An arginine on a helix of the target, a gamma-glutamylcyclotransferase family protein from Nitrospirota, stands out in this site: the starting antibody's CDR-L3 meets it with hydrogen bonds, packing and a salt bridge. The binder is an Fv, numbered sequentially along each chain. All structures and outcomes here come from computation, and none has been measured.

Target: MHNLFIHGTLRRGCSNNNLLSGADFIGSAETAEDYALFMVDKKPLITKRPVSKIKGDVYSITEEMMTMVDRLKGNPRINKREVVSVKLEDGKTIEAWLYFHIHPLRNSVLIESGDYTEKKA

Starting design and initial lead: VH: QVQLQQWGAGLLKPSETLSLTCAVYGGSISGQLWSWIRQPPGKGLEWIGEIAIIGDSVYNPSLKSRVTISVDTSKNQFSLKLSSVTAADTAVYYCARLGFGFDEFGFDNWGQGTLVTVSS VL: DVVMTQSPLSLPVTPGEPASISCRSSQSFPPDFGISLLDWYLQKPGQSPQLLIYLASNRASGVPDRFSGSGSGTDFTLKISRVEAEDVGVYYCMQLLQDPYTFGQGTKVEIK

Backbone model:
């Protein structure tokens, strides 16, 4: 089982959350360190530039699910997942996988809050 | 929209090296996954391999010893080399972009195809 | 390698009638996420393949709603609710579950 930090369309209340119906929800969280959330061509991307804590959800997923997410994220050549610390709402800090975009960004829009649900049209 | 245009020599003798180039228009080669796929005449499709500008190429094990896929970022192009060809390598060769994501996925853009014939 | 097996291999149709193509995988696709890493392509005569369906059931941009995909596990289906003359060509399923990516043998749809 792997903890996966979800920050974009897979979050609860977002367009693709129904895809996680079979995964174990752990809790709402934010990253312990600062990162940058961008929108590029309607896709949310995370980079290592320190801007804000990233808001999201943590799910526990199987190895098979992780393989599928890797394919959908283009790991490791487009985005590359790394283990990061995230802080749950109850104050507990856990480790979870986060996908970082590793290519130069073009036509990007920074979401300064680090919260995908606060993106502007 | 991204458009792919490909070219290269269409007639080879056995043991020569197949060399094809694919140019990307209307978008950057960076941040995307690129593949070569071939189709022998009257037969089905075979994935050859894929590349991005960062990371190792991935190749079909059936061809791995003979295939190299390369990227030229300054020209916004990627290429295929297949060494030591035989008649079995006669096919139409396609370049393609592999889309990824939960709201888009699959080979959503293809080049026009190049017939490569290896004489017997 | 994952083997994708299509049936039928040849499908003569009359315009206006429905058509259905089956694709079976030698390995099961994970049921989690409610998606499968399986695509459908159409290659019209003399053309490059074009994406029709991605992730088993999602229509690609510009694909008419008469095309639909379904299935899970090892069994997948492409349906055309009312075949039109422009739908002739060879249909391929393809798996992206494991490297190397592999295609089915193709189903040739033609007007009888």
């Amino acid at each position: 089982m792997h903890n996966l930090f979800i920050h974009g369309t897979l979050r609860r209340g977002c367009s693709n959350n129904n895809l996680l119906s079979g995964a174990d929800f752990i809790g709402s969280a934010e990253t312990a360190e600062d990162y940058a959330l961008f929108m590029v061509d309607k896709k949310p991307l995370i980079t290592k530039r320190p801007v804000s804590k990233i808001k999201g959800d943590v799910y526990s997923i199987t190895e098979e699910m992780m393989t599928m997410v890797d394919r959908l994220k283009g790991n490791p050549r487009i985005n590359k997942r790394e283990v990061v610390s995230v802080k749950l709402e109850d104050g507990k800090t856990i480790e979870a996988w986060l996908y970082f975009h590793i290519h130069p960004l073009r036509n990007s829009v920074l979401i300064e809050s680090g919260d995908y649900t606060e993106k502007k049209a | 929209q991204v458009q792919l245009q490909q070219w290269g020599a269409g007639l080879l003798k056995p043991s020569e090296t197949l060399s094809l180039t694919c140019a990307v228009y209307g978008g950057s080669i960076s941040g995307q996954l690129w593949s070569w796929i071939r189709q022998p005449p009257g037969k089905g499709l075979e994935w050859i391999g894929e590349i991005a500008i960062i990371g190792d190429s991935v190749y079909n094990p059936s061809l791995k010893s003979r295939v190299t896929i390369s990227v030229d970022t300054s020209k916004n192009q990627f290429s295929l080399k297949l060494s030591s060809v035989t008649a079995a390598d006669t096919a139409v060769y396609y370049c393609a972009r592999l889309g990824f994501g939960f709201d888009e996925f699959g080979f959503d853009n293809w080049g026009q195809g190049t017939l490569v014939t290896v004489s017997s | 390698d994952v083997v994708m097996t299509q049936s039928p291999l040849s499908l003569p149709v009359t315009p206006g009638e429905p058509a259905s193509i089956s694709c079976r995988s030698s390995q099961s696709f994970p049921p989690d996420f409610g998606i499968s890493l399986l695509d459908w392509y159409l290659q019209k005569p003399g053309q490059s393949p074009q994406l029709l369906i991605y992730l088993a059931s999602n229509r690609a941009s510009g694909v008419p709603d008469r095309f639909s995909g379904s299935g899970s596990g090892t069994d997948f289906t492409l349906k055309i609710s009312r075949v039109e003359a422009e739908d002739v060509g060879v249909y391929y399923c393809m798996q992206l579950l494991q490297d190397p990516y592999t295609f089915g043998q193709g189903t040739k749809v033609e007007i009888k």

## Heavy F102→I/light F33→V

Both phenylalanines lie on hydrophobic surface: heavy F102 in CDR-H3 on target L10, L19 and L72, and light F33 in CDR-L1 on target L19, L20, M65, M68 and V69. With these substitutions, the complex is predicted to stay about as strong, and the starting design remains the current lead.

Heavy I102 touches target N16 and L19, while light V33 keeps only target M65 and M68. Light I35 gains target L72, which may offset some lost packing.

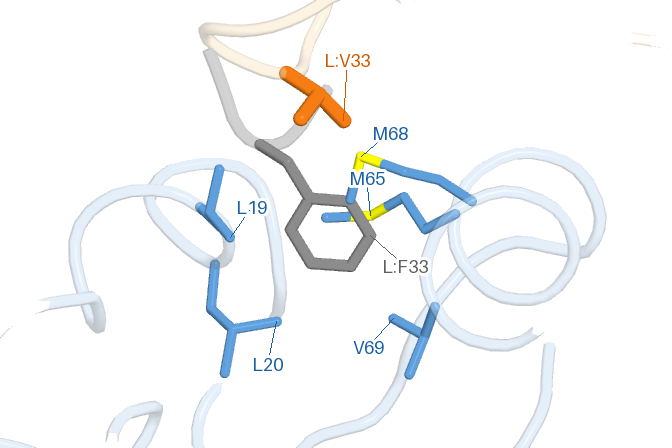
Light F33→V, with the old side chain gray, the new one orange, and target L19, L20, M65, M68 and V69 blue. Throughout, dashed lines are the polar contacts of just the one model drawn; some don't hold up in repeat predictions, and the text doesn't count them.

## Light Y101→F

Light Y101 in CDR-L3 rests against the helical arginine, target R71, and hydrogen bonds to it. Once Y101→F is introduced, the modelled interaction persists essentially unaltered, and the substitution is not kept.

The ring still lies against the arginine, so the hydroxyl's hydrogen bond appears to contribute little.

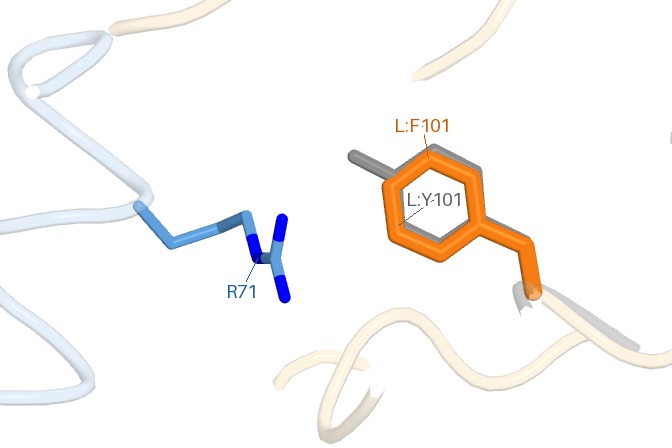
Light Y101→F beside target R71.

## Light F33→L

Light F33 spans target L19, L20, M65, M68 and V69. On its own, F33→L improves predicted affinity, and this mutant becomes the current lead.

Leucine keeps just the methionines, and light I35 gains target L72. Valine makes the same contacts, so these alone do not explain the gain. Leucine may fit better, or the earlier heavy substitution may have masked a benefit from valine.

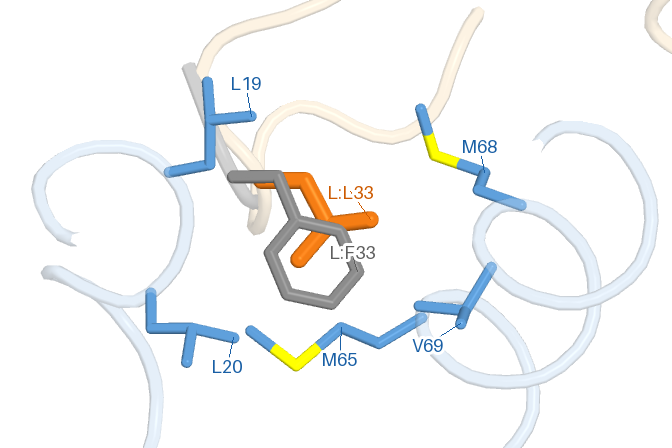
Light F33→L among target L19, L20, M65, M68 and V69.

## Heavy D56→N/light I35→S

Heavy D56 in CDR-H2 only grazes target R77, while light I35 in CDR-L1 sits against target L19, M68 and L72. The model says this pair weakens the interface, so it is dropped.

Heavy N56 makes a backbone hydrogen bond to target R77, but light S35 hardly reaches target M68. Lost hydrophobic cover is the likely cost, although neither substitution is tested alone.

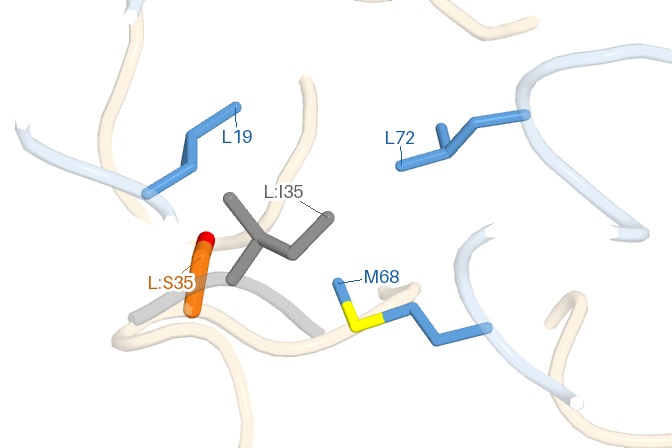
Light I35→S with target L19, M68 and L72.

## Heavy F102→H/light Y101→I

Heavy F102 lies among target L10, L19 and L72, and light Y101 holds target R71. Owing to these substitutions, the predicted complex weakens greatly, and the current lead stands.

The mutant cannot be placed reliably, leaving its contacts unknown. Polar histidine may suit the leucines poorly, and isoleucine lacks a flat ring to lay against arginine. Either or both could be responsible.

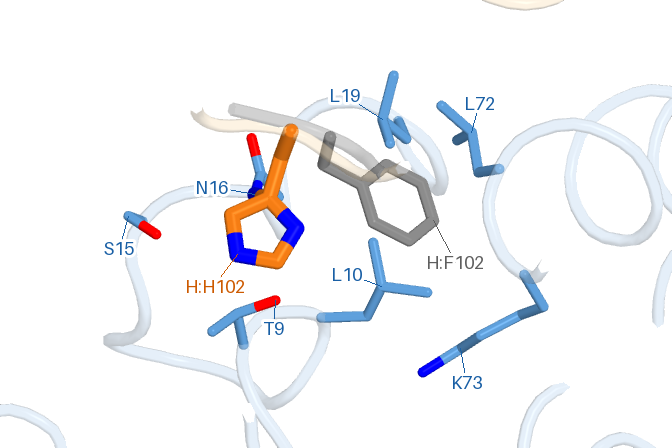
Heavy F102→H amid target residues including L10, N16, L19, L72 and K73.

## Heavy I54→L

Heavy I54 in CDR-H2 leans on target loop residues I102 and H103. Once I54→L is introduced, the computed interaction weakens, so isoleucine stays.

Leucine touches the same residues, and light L97 gains a backbone hydrogen bond to target R71. The contacts do not account for the decline.

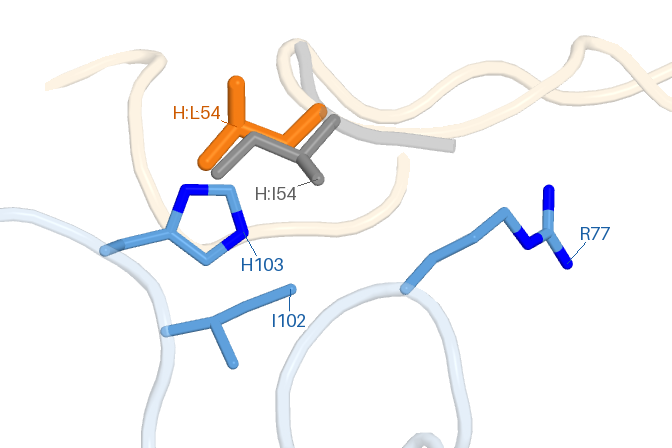
Heavy I54→L near target R77, I102 and H103.

## Heavy L33→D

Heavy L33 in CDR-H1 rests on target I78. This substitution weakens predicted affinity and is not carried forward.

Aspartate trades that packing for a salt bridge with target R77. Among other shifts, light D99 loses its salt bridge to target R71. The new ion pair probably fails to repay the lost nonpolar contact and the cost of stripping water from a carboxylate.

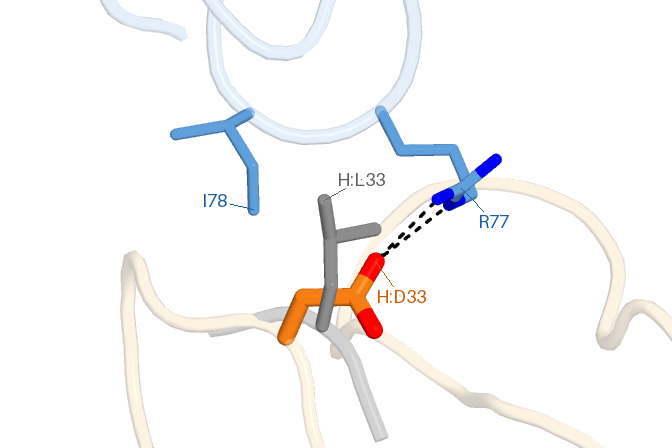
Heavy L33→D beside target R77 and I78.

## Light D32→S

Light D32 in CDR-L1 touches target M65. The model says D32→S strengthens the interface, and it joins light F33→L in the current lead.

Serine hydrogen bonds to the backbone of target E64 and sits against target E64 and M68. A small neutral residue plausibly suits this spot better than a negative charge near a glutamate. Other contacts shift too: heavy F100 and F102 gain target G74 and K73 respectively, while heavy F105 loses target R71.

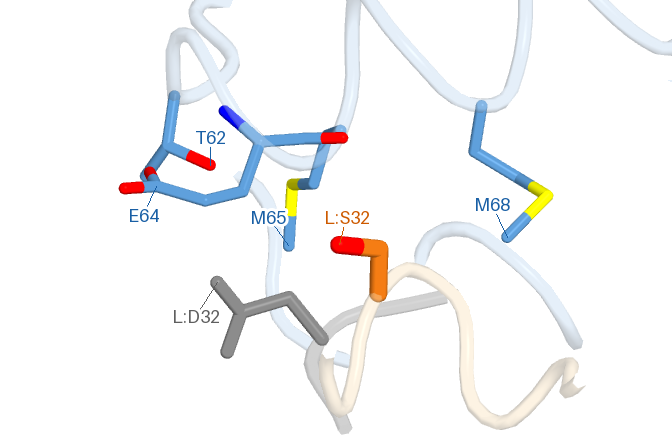
Light D32→S with target T62, E64, M65 and M68.

## Heavy G55→S

Heavy G55 in CDR-H2 just brushes target R77. With G55→S, the complex is expected to hold much as before, and the current lead keeps glycine.

Serine and heavy A52 both settle against target R77, while light Y101 loses its hydrogen bond to target R71. There seems to be room for a small side chain here, but little reward.

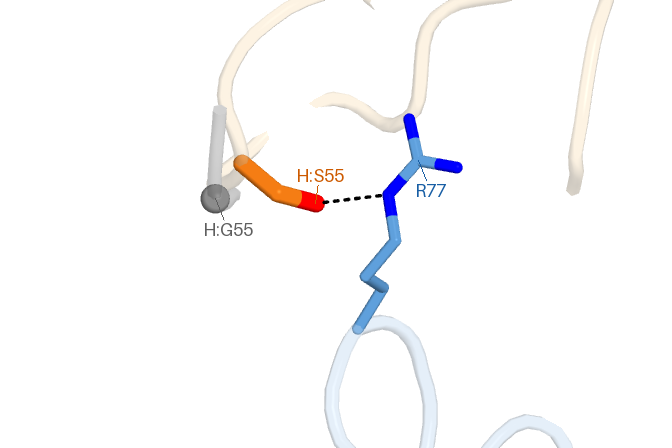
Heavy G55→S next to target R77.

## Heavy G101→A/heavy F105→Y

Both CDR-H3 residues engage target L72, heavy G101 through a hydrogen bond between backbones and heavy F105 through packing. Once the pair is introduced, the modelled interaction weakens, and the mutant is set aside.

Heavy Y105 touches target R71 and L72, but heavy A101 loses the backbone bond. Heavy F100 and E104 also lose their polar links to target K43, as does heavy D103 to target N16. The loop may need glycine to hold its shape, though a contribution from tyrosine cannot be excluded.

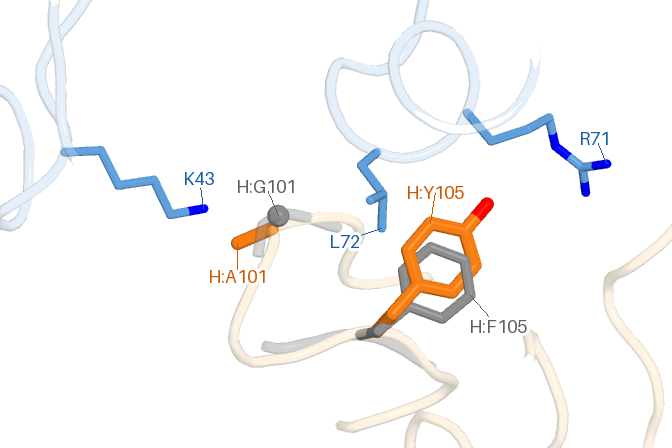
Heavy G101→A/heavy F105→Y with target K43, R71 and L72.

## Heavy I53→V/light G34→R

Heavy I53 in CDR-H2 lies against target H103, while light G34 in CDR-L1 has no lasting contact with the target. Together the substitutions improve predicted affinity, and both enter the current lead.

Light R34 hydrogen bonds to target S21 and the backbone of target N18. Heavy V53 largely withdraws from target H103, and heavy A52 gains target R77. Arginine's reach to new polar partners is a plausible explanation, but its share is not isolated.

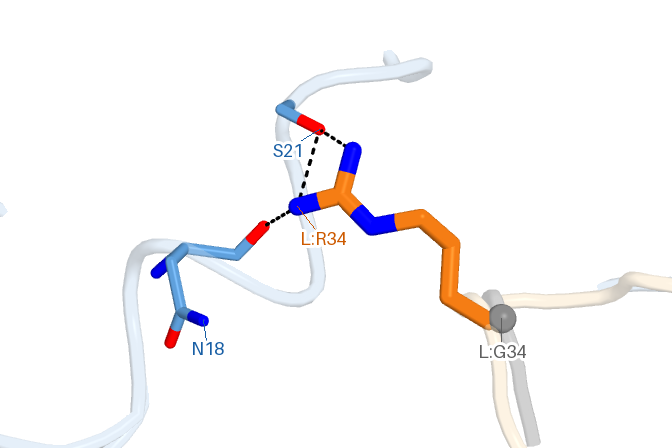
Light G34→R with target N18 and S21.

## Heavy I54→L/heavy G99→I

Heavy I54 contacts target I102 and H103, whereas heavy G99 in CDR-H3 has no consistent partner on the target. The model says the pair leaves the interface about as strong, and neither is adopted.

Heavy L54 keeps only target H103, and heavy I99 gains no stable contact. Heavy I54→L was unfavorable alone, so its companion or the changed lead may compensate in a way the contacts do not show.

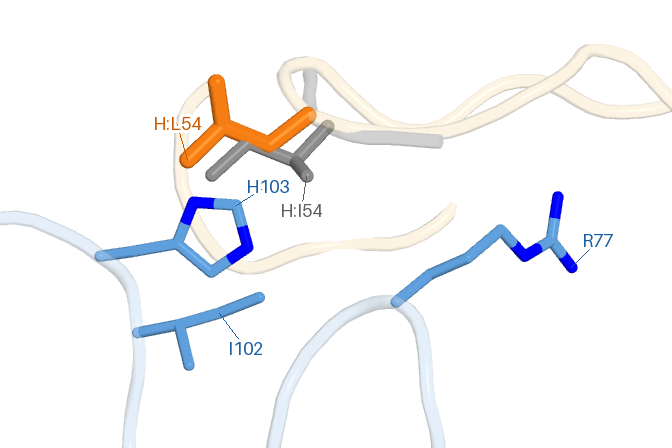
Heavy I54→L alongside target R77, I102 and H103.

## Heavy L33→Q/heavy I51→L

Heavy L33 sits on target I78, and heavy I51 in CDR-H2 skims target R77. Owing to this pair, the computed complex weakens, and the current lead is retained.

Glutamine still touches target I78, but heavy L51 has no firm contact and heavy F100 loses target G74. Together with the aspartate result, this suggests that heavy position 33 prefers a nonpolar side chain, though heavy I51→L may share the cost.

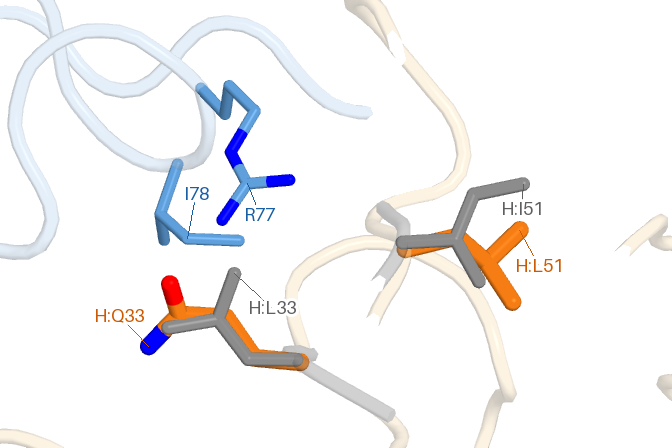
Heavy L33→Q/heavy I51→L near target R77 and I78.

## Heavy G101→K

Heavy G101 pairs its backbone with that of target L72. The substitution sharply weakens predicted affinity and is discarded.

Lysine loses that hydrogen bond and lies against target K43, bringing like charges together. Heavy F100 also loses its backbone bond to target K43. The same bonds vanish in the alanine mutant, which suggests that even a small side chain disturbs this loop, with bulk and charge probably adding to the penalty.

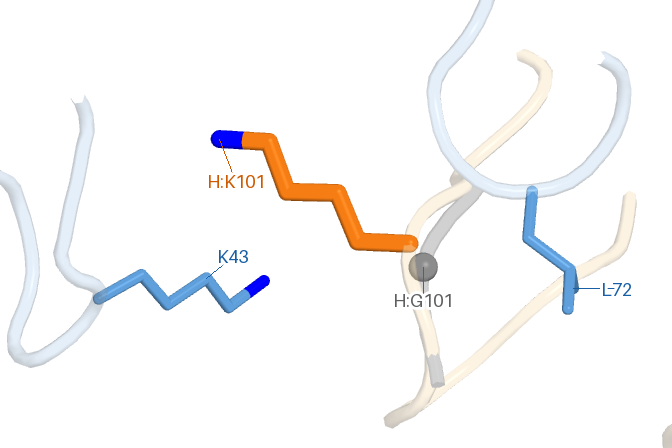
Heavy G101→K with target K43 and L72.

## What the predictions favor

The best design carries heavy I53→V/light D32→S/light F33→L/light G34→R. It is predicted to bind far better than the start, with a confidently modelled interface.

Final design: VH: QVQLQQWGAGLLKPSETLSLTCAVYGGSISGQLWSWIRQPPGKGLEWIGEIAVIGDSVYNPSLKSRVTISVDTSKNQFSLKLSSVTAADTAVYYCARLGFGFDEFGFDNWGQGTLVTVSS VL: DVVMTQSPLSLPVTPGEPASISCRSSQSFPPSLRISLLDWYLQKPGQSPQLLIYLASNRASGVPDRFSGSGSGTDFTLKISRVEAEDVGVYYCMQLLQDPYTFGQGTKVEIK

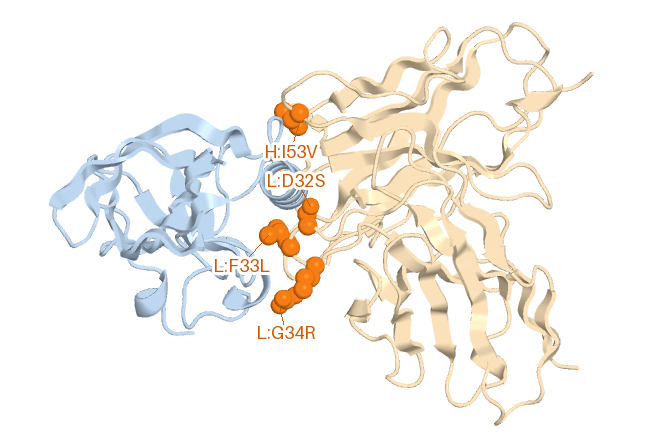
The whole final complex, with the target pale blue, the binder pale orange and side chains that differ from the start as orange spheres.

In CDR-H3, the predictions favor glycine at heavy 101 against the backbone of target L72, and a hydrophobic residue at heavy 102 by target L10 and L19. Flanking residues supply polar links to target K43 and N16. In the other heavy loops, they favor leucine at 33 on target I78 and isoleucine at 54 on target I102 and H103. Heavy E50, never varied, pairs with target R77.

On the light chain, they favor a small neutral residue at 32, leucine at 33 on the target's methionines, and probably arginine at 34 and a hydrophobic residue at 35. Target R71 is held by backbone hydrogen bonds from light L96 and L97, with either tyrosine or phenylalanine tolerated at light 101.

The modelled results argue against a side chain at heavy 101 and against trading hydrophobic packing for a salt bridge at heavy 33. Less certainly, since the evidence comes from paired substitutions, they also disfavor polar residues at heavy 102 and light 35.